Designing a minibinder against a Tsi6 domain-containing protein

The site on this Tsi6 domain-containing protein from Bacteroidota posed a problem of mixed chemistry. Small and aromatic residues lay among acidic and basic ones on a largely helical face, so a binder had to cover nonpolar surface without burying unpaired charges. All structures and binding effects described here were computed, not measured.

Target sequence: MNYKEVNTKKEYNNLLNELSIESKILAVKYPEISIYKSIYNQIGDIQSMIHNNIKLSENDIYKKYSIGAIAVKNFDCEKDIFGRKLQDLFGALFEYWNMPES

Starting binder, 91 residues: MKEKSLEILKSIYEILEELLKSADEENARYIRRYLRQLEAYIKWYEKDPNFFFIDGGGGGDDEDIEEFFIFRFAIYLIRKFLEKIKESKKQ

Predicted structure:
Amino acid sequence: MNYKEVNTKKEYNNLLNELSIESKILAVKYPEISIYKSIYNQIGDIQSMIHNNIKLSENDIYKKYSIGAIAVKNFDCEKDIFGRKLQDLFGALFEYWNMPES
Amino acid sequence: MKEKSLEILKSIYEILEELLKSADEENARYIRRYLRQLEAYIKWYEKDPNFFFIDGGGGGDDEDIEEFFIFRFAIYLIRKFLEKIKESKKQ
């Protein structure tokens, strides 16, 4: 897979925007599958947390966001780019505040 | 997920985390980013074992497919870590 992990705050926020659009499309297309709406809502929560300069502890990140668990439970990590993006989004959140701006 | 499968995942996680302590900082950083997904899965499973399952591209028994994805991810991490060790030894 040719996916490149995010390494800057700008790249992280771009990834947030991409996944917000993609998860919304999926939530509309498959309203019976609640995980897509959950992903969409959690992405919005992350965007709000970043905008408000809220720095969660690692334990609070694990408690608040299930995106990482959703990704490894429901998507093939080697074949599904949407799933890989979710993995990167969750894992990189732990590093976000220490990332360069661009 | 069966209780024994969860115990195996926890053991794999602990082994990988210990091995990461011996890796150089750059390689460890990227592998740790993905290892956090496995940790998140374990924590969420212990809290709510009835996590909703999506079959992301095919049909099948949901419970069996769920176990395949998480174990495939764990194996992927092991392979990725081993690749990084081999690259380091060639240097």

The binder's helix 2 lay across the site, helix 3 reached the target's loop around D76, and the binder loop between them approached target K73. Each candidate carried mutations made on the running best and was compared with it.

1. Under R33L, R36V and Q37V, predicted binding was far worse. Binder R33 had formed salt bridges with target D88 and E95, R36 had paired with target E58, and Q37 had hydrogen-bonded to the backbone of target Q87. Aliphatic side chains can do none of this, a plausible reason why the variant could not be placed reliably. The starting design remained the running best.

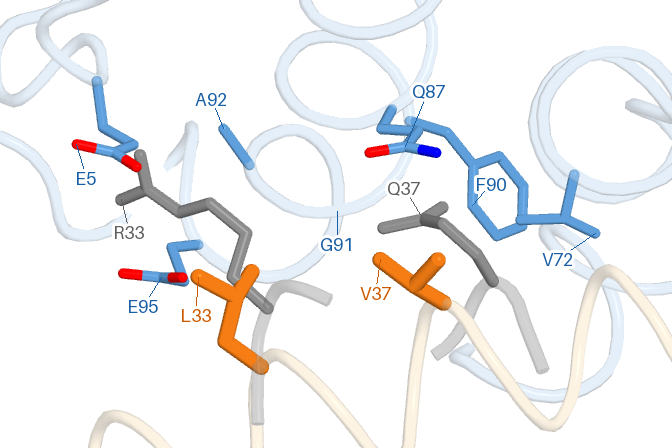
R33L and Q37V laid onto the earlier pose near target Q87, F90 and E95, with old side chains gray, new ones orange and target residues blue. These views use one predicted model apiece and draw its polar contacts as dashes; a bond that most other predictions lack is treated as absent in the text.

2. The combination A40R, K43G, R72E and K80L was a large predicted loss for binding, and its placement was uncertain. Binder A40 had sat against target Y62 and F90, an awkward spot for a long cation, and K43 had also touched Y62. R72E put an acid where arginine had paired with target D76. Any of these could have contributed.

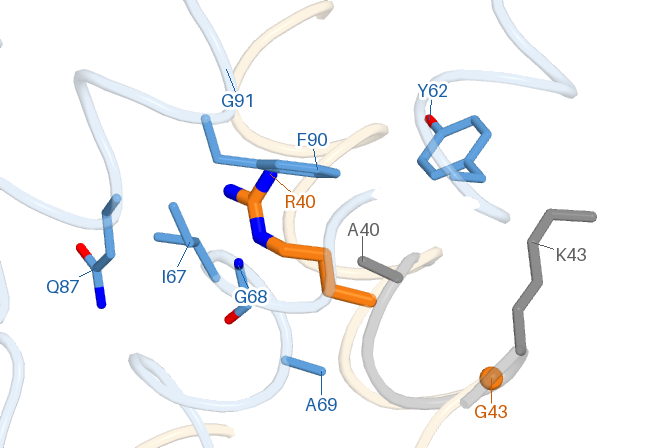
A40R and K43G laid onto the earlier pose near target Y62, G68 and F90.

3. N50Y, F52D and I54V: essentially no change in predicted binding. In this binder loop, position 52 lost its backbone hydrogen bond to target K73, V54 picked up target I33 and I35, and position 50 stayed unengaged. The changes may have offset each other, and none was kept.

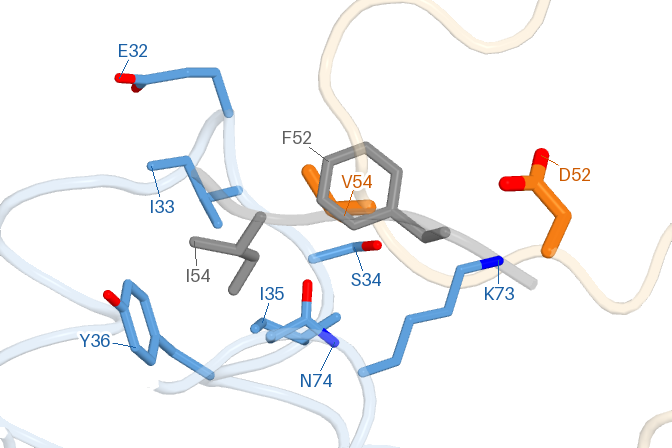
F52D and I54V with target I33, I35 and K73.

4. With Y30L, A40L, I54E and K80Y, affinity was expected to increase. Binder L40 presented a larger nonpolar side chain to target Y62 and F90. Y80 replaced a lysine that had sat near the like charge of target R84, and hydrogen-bonded to target E5. E54 made a backbone hydrogen bond with target K63, while L30 still touched target E5 but gave up N7. The pose also shifted, so no single mutation could take the credit. All four entered the new running best.

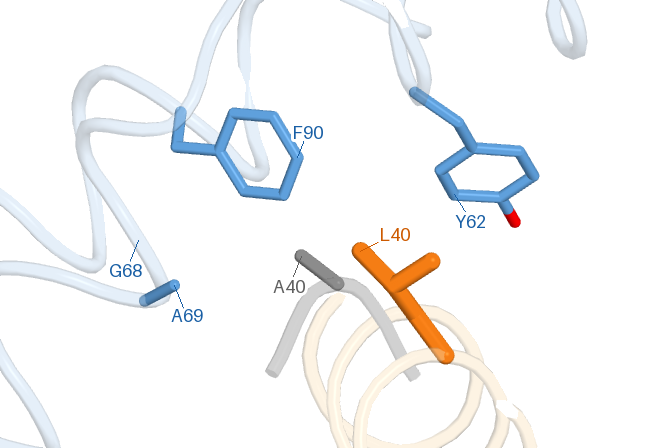
A40L with target Y62, G68, A69 and F90.

5. Under Y41M, modelled binding was much worse. The binder's tyrosine had covered target G68, A69 and V72 and hydrogen-bonded to the G68 backbone. Methionine touched target Y62 instead, and binder L40 lost target F90. In this background the ring apparently helped seat helix 2, and it stayed.

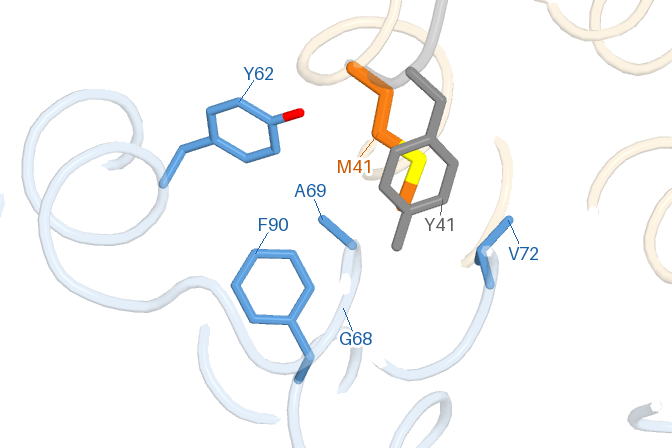
Y41M with target Y62, G68, A69 and V72.

6. The set Y41M, F53K, D62A and Y80P was a heavy loss for predicted binding, with no dependable bound structure. Besides the tyrosine at 41, it removed binder F53 from target S66 and A69 and binder Y80 from target E5. Proline may also have disrupted helix 3, although Y41M alone had already been costly.

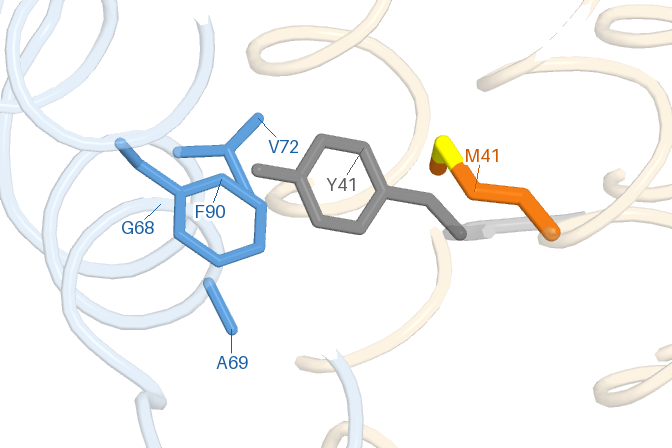
Y41M laid onto the earlier pose near target G68, A69 and V72.

7. Q37V, Y41M and K43H: a better binder, by prediction. This time binder M41 lay along target A69, V72 and K73. V37 rested against target Q87 without glutamine's hydrogen bond, L40 gained target G68 and A69, and H43 made no lasting contact. Perhaps the smaller residue at 37 let the helix settle in a way that suited methionine, though H43 was not tested separately. A mutation that had hurt alone thus joined the running best with its two companions.

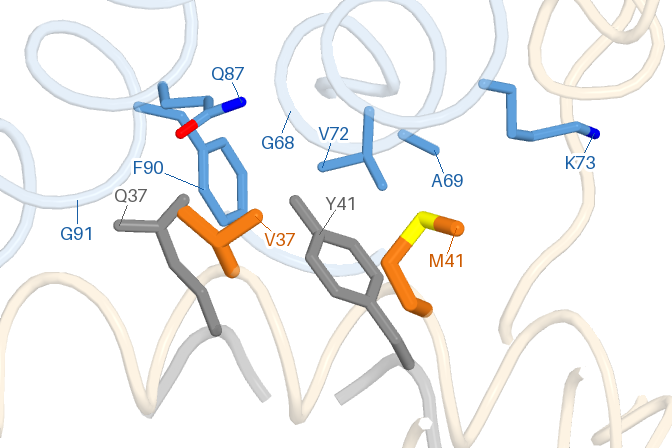
Y41M and Q37V with target A69, V72, K73 and Q87.

8. With K21A, F81I and S88Q, affinity was expected to stay about the same. These binder positions were off the interface before and after. Binder R29 lost its bonds to target N7 and E95 at no evident cost, suggesting that they were dispensable. The mutations were not kept.

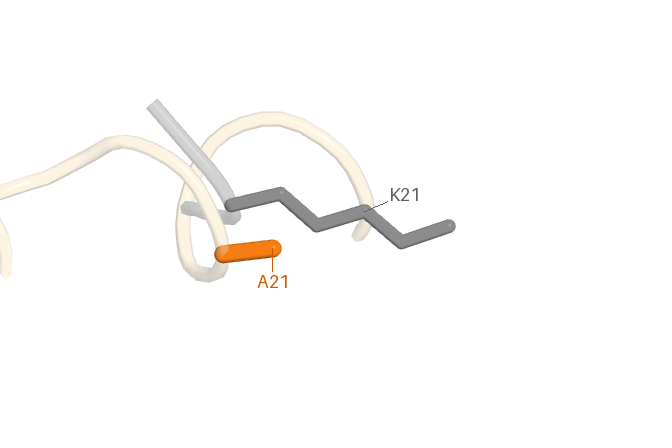
K21A, with no target residue close enough to draw.

9. Under E18K, Y76N and R79K, computed binding was largely unaffected. Binder Y76 had spanned target C77, E78 and R84, whereas asparagine reached only E78. K79 dropped arginine's salt bridge to target E78, and position 18 was away from the interface. This edge of the site seemed forgiving, and the running best stood.

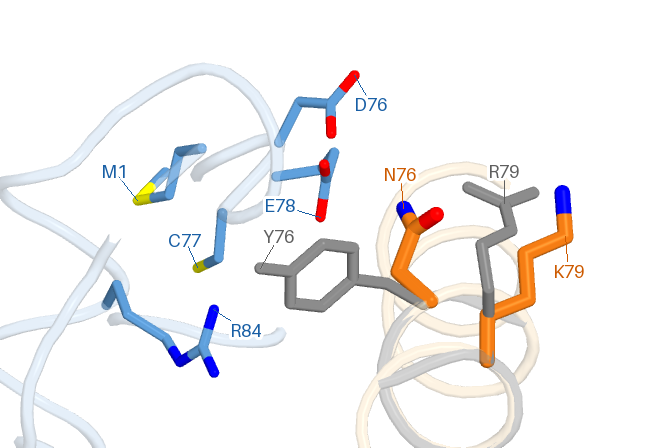
Y76N and R79K with target C77, E78 and R84.

10. The trio R33M, R36V and W44I was a large loss for modelled binding and gave no trustworthy complex. Binder W44 had only grazed target K73, so the arginines were the likelier cause. As in candidate 1, target E58, D88 and E95 were deprived of those cationic partners, and methionine offered length without charge.

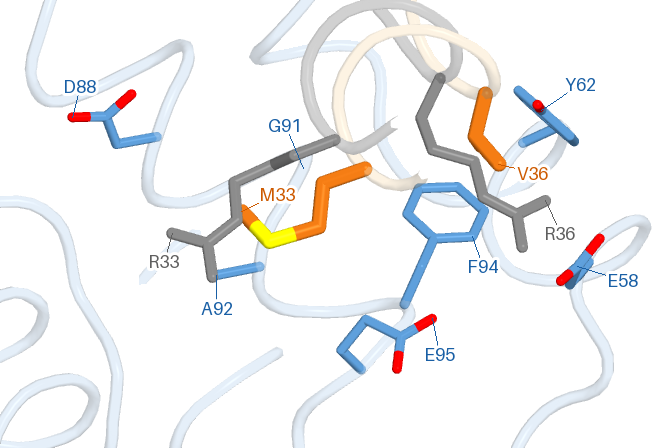
R33M and R36V with target E58, D88 and E95.

11. V37F, F51E, F53G and R79K: a far worse binder in the prediction. Binder F37 reached target G68, V72, Q87 and F90, but neighboring L40 lost G68. E51 gave up phenylalanine's contact with target Y62, G53 only skimmed the surface, and K79 kept the bridge to target E78. Crowding at 37 or the loss of the loop's rings could have outweighed the added contacts.

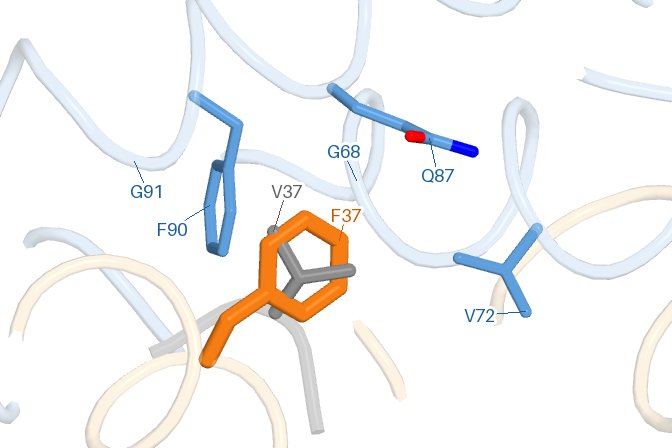
V37F with target G68, V72, Q87 and F90.

12. With Y34L, L40D, F53K and Y76F, affinity was predicted to stay put. Binder L34 lost the hydrogen bonds to target E5 and R84, K53 left target S66, and F76 kept tyrosine's contacts except for its hydrogen bond. D40 occupied much the same place as leucine and hydrogen-bonded to the backbone of target G68 and A69. Backbone amides near the start of a helix suit a carboxylate, which may explain this tolerance. Nothing was carried forward.

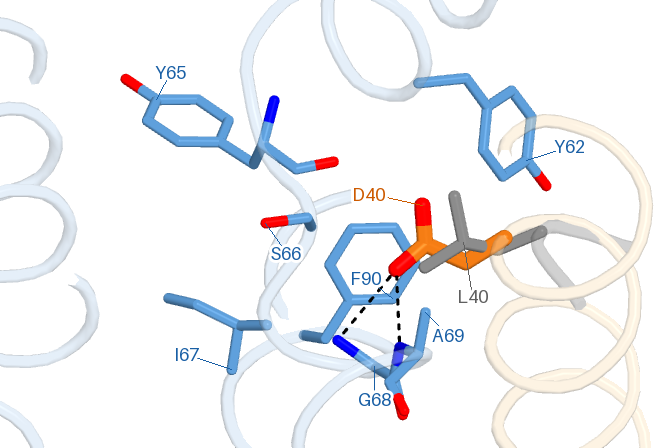
L40D with target Y62, G68, A69 and F90.

13. Under G58S, predicted binding was essentially unchanged. The binder's glycine had made a backbone hydrogen bond to target N74, while serine merely brushed target I35, K73 and N74. That bond, from a probably flexible loop, seemed to matter little. Glycine was retained.

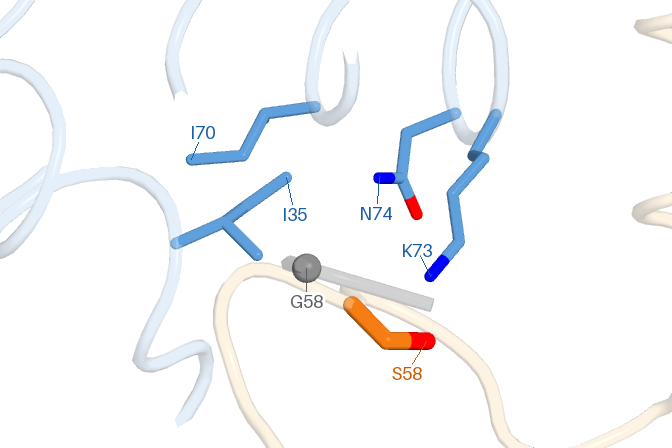
G58S with target I35, K73 and N74.

14. The combination R33V, F51L and F53W was a severe predicted loss for binding, with no reliable placement. Valine could not reproduce binder R33's salt bridges to target D88 and E95 or its hydrogen bond to the target V6 backbone. This was the third such result on removing R33, though the binder's loop contacts with target Y62 and S66 were also at stake.

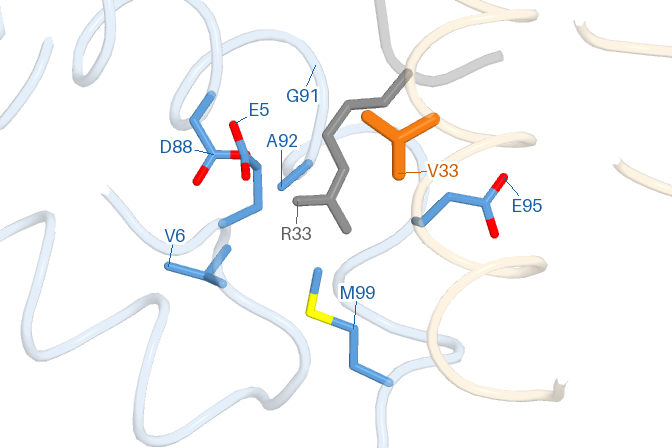
R33V with target V6, D88 and E95.

15. D64E: no real change in computed binding. Neither acid, at this position in the binder's helix 3, engaged the target, so the extra methylene had nothing to act on. The running best stood.

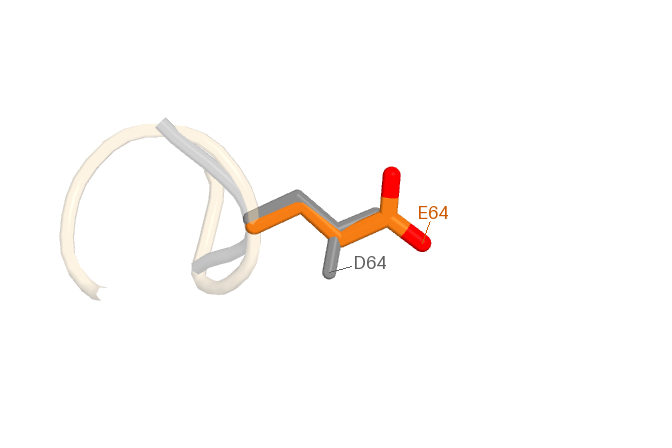
D64E, with no target residue close enough to draw.

16. With W44D, affinity was expected to increase. The binder's tryptophan had made only glancing contact with target K73, whereas aspartate formed a salt bridge with it, and binder Y45 now also lay against the lysine. This mutation came alone, so the gain was its own, most likely through charge pairing. It became the running best.

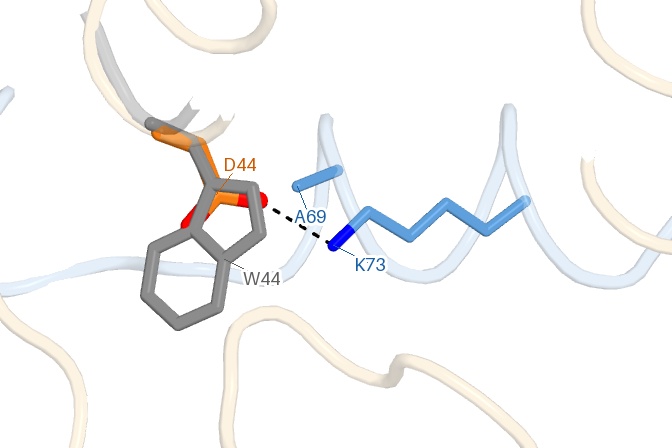
W44D with target A69 and K73.

17. Under Y76N, modelled binding stayed about the same. The binder's asparagine kept contact with target C77 and E78 and hydrogen-bonded to target E78 and R84. Together with candidates 9 and 12, this suggested that position 76 needed neither a ring nor a hydroxyl. Tyrosine remained.

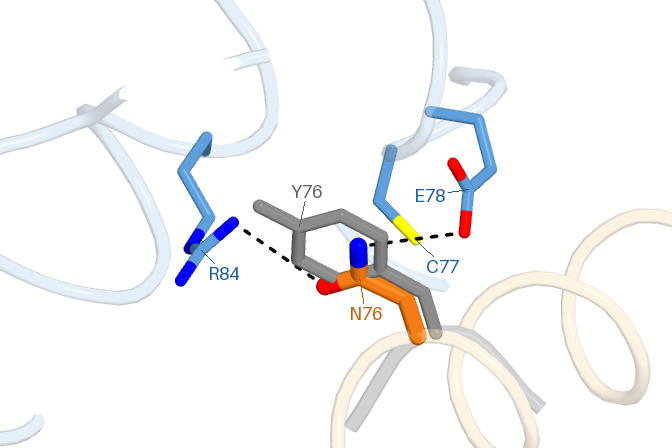
Y76N with target C77, E78 and R84.

18. The set Y34R, E66D and Y80V was a large loss for predicted binding. Binder R34 gained a salt bridge to target E5 but lost tyrosine's hydrogen bond to target R84. V80 no longer reached E5, and the shorter D66 drew back from target K73. Since leucine had been tolerated at 34, losing that ring was an unlikely sole cause. A cation near target R84, or the other two mutations, may have mattered more.

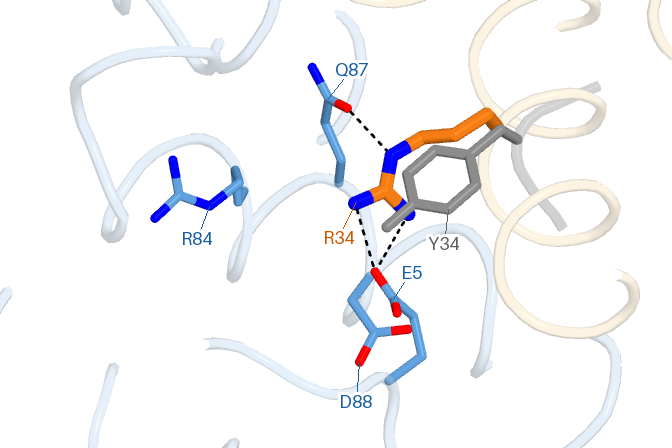
Y34R with target E5, R84 and Q87.

19. L30V, Y45F, F68A and R79Y: a much worse binder by prediction, with an uncertain pose. Binder L30 had touched target E5, Y45 had met target K73, F68 had grazed target D76, and R79 had paired with target E78. These modest contacts did not readily explain so large a drop.

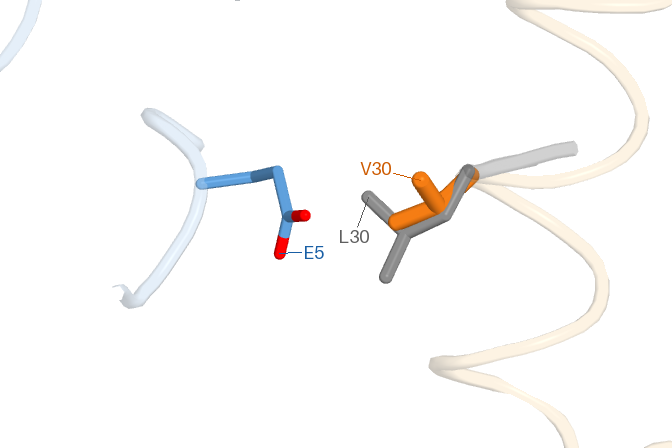
L30V with target E5.

The best design overall was candidate 16, carrying Y30L, Q37V, A40L, Y41M, K43H, W44D, I54E and K80Y. Its predicted binding was far better than that of the start, and its interface was modelled with confidence.

Final sequence: MKEKSLEILKSIYEILEELLKSADEENARLIRRYLRVLELMIHDYEKDPNFFFEDGGGGGDDEDIEEFFIFRFAIYLIRYFLEKIKESKKQ

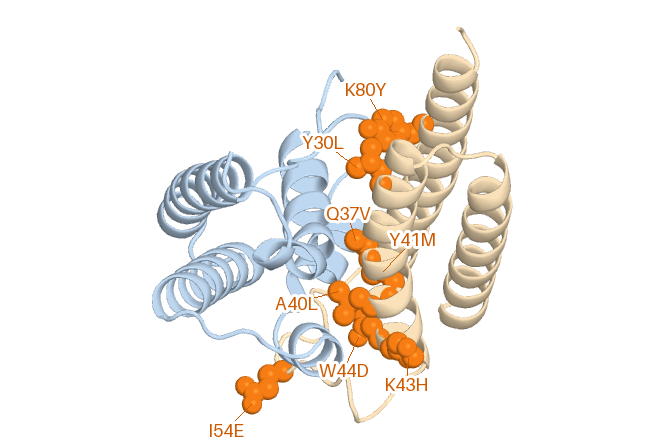
The final complex, with the target pale blue, the binder pale orange and side chains that differ from the start as orange spheres.

The predictions favored a binder whose helix 2 matched the site's charges around a compact center. That meant arginine at binder 33 for target D88 and E95, arginine at 36 for target E58, and aspartate at 44 for target K73, the only gain traced to a single mutation. Between them, the favored arrangement was valine at 37, leucine at 40 against target Y62 and F90, and methionine at 41 over target A69 and V72. Methionine helped only in company, and aspartate was a tolerated alternative at 40. Tyrosine at binder 80 suited target E5, and binder F69 and F73 covered the target stretch from V72 to C77, though those two were never varied. Binder position 76 was permissive.

The predictions argued against stripping the helix 2 arginines, putting arginine at 34 or 40, placing a bulky ring at 37, or shrinking Y80. Each of these appeared only alongside other mutations, so they remained cautions rather than isolated effects.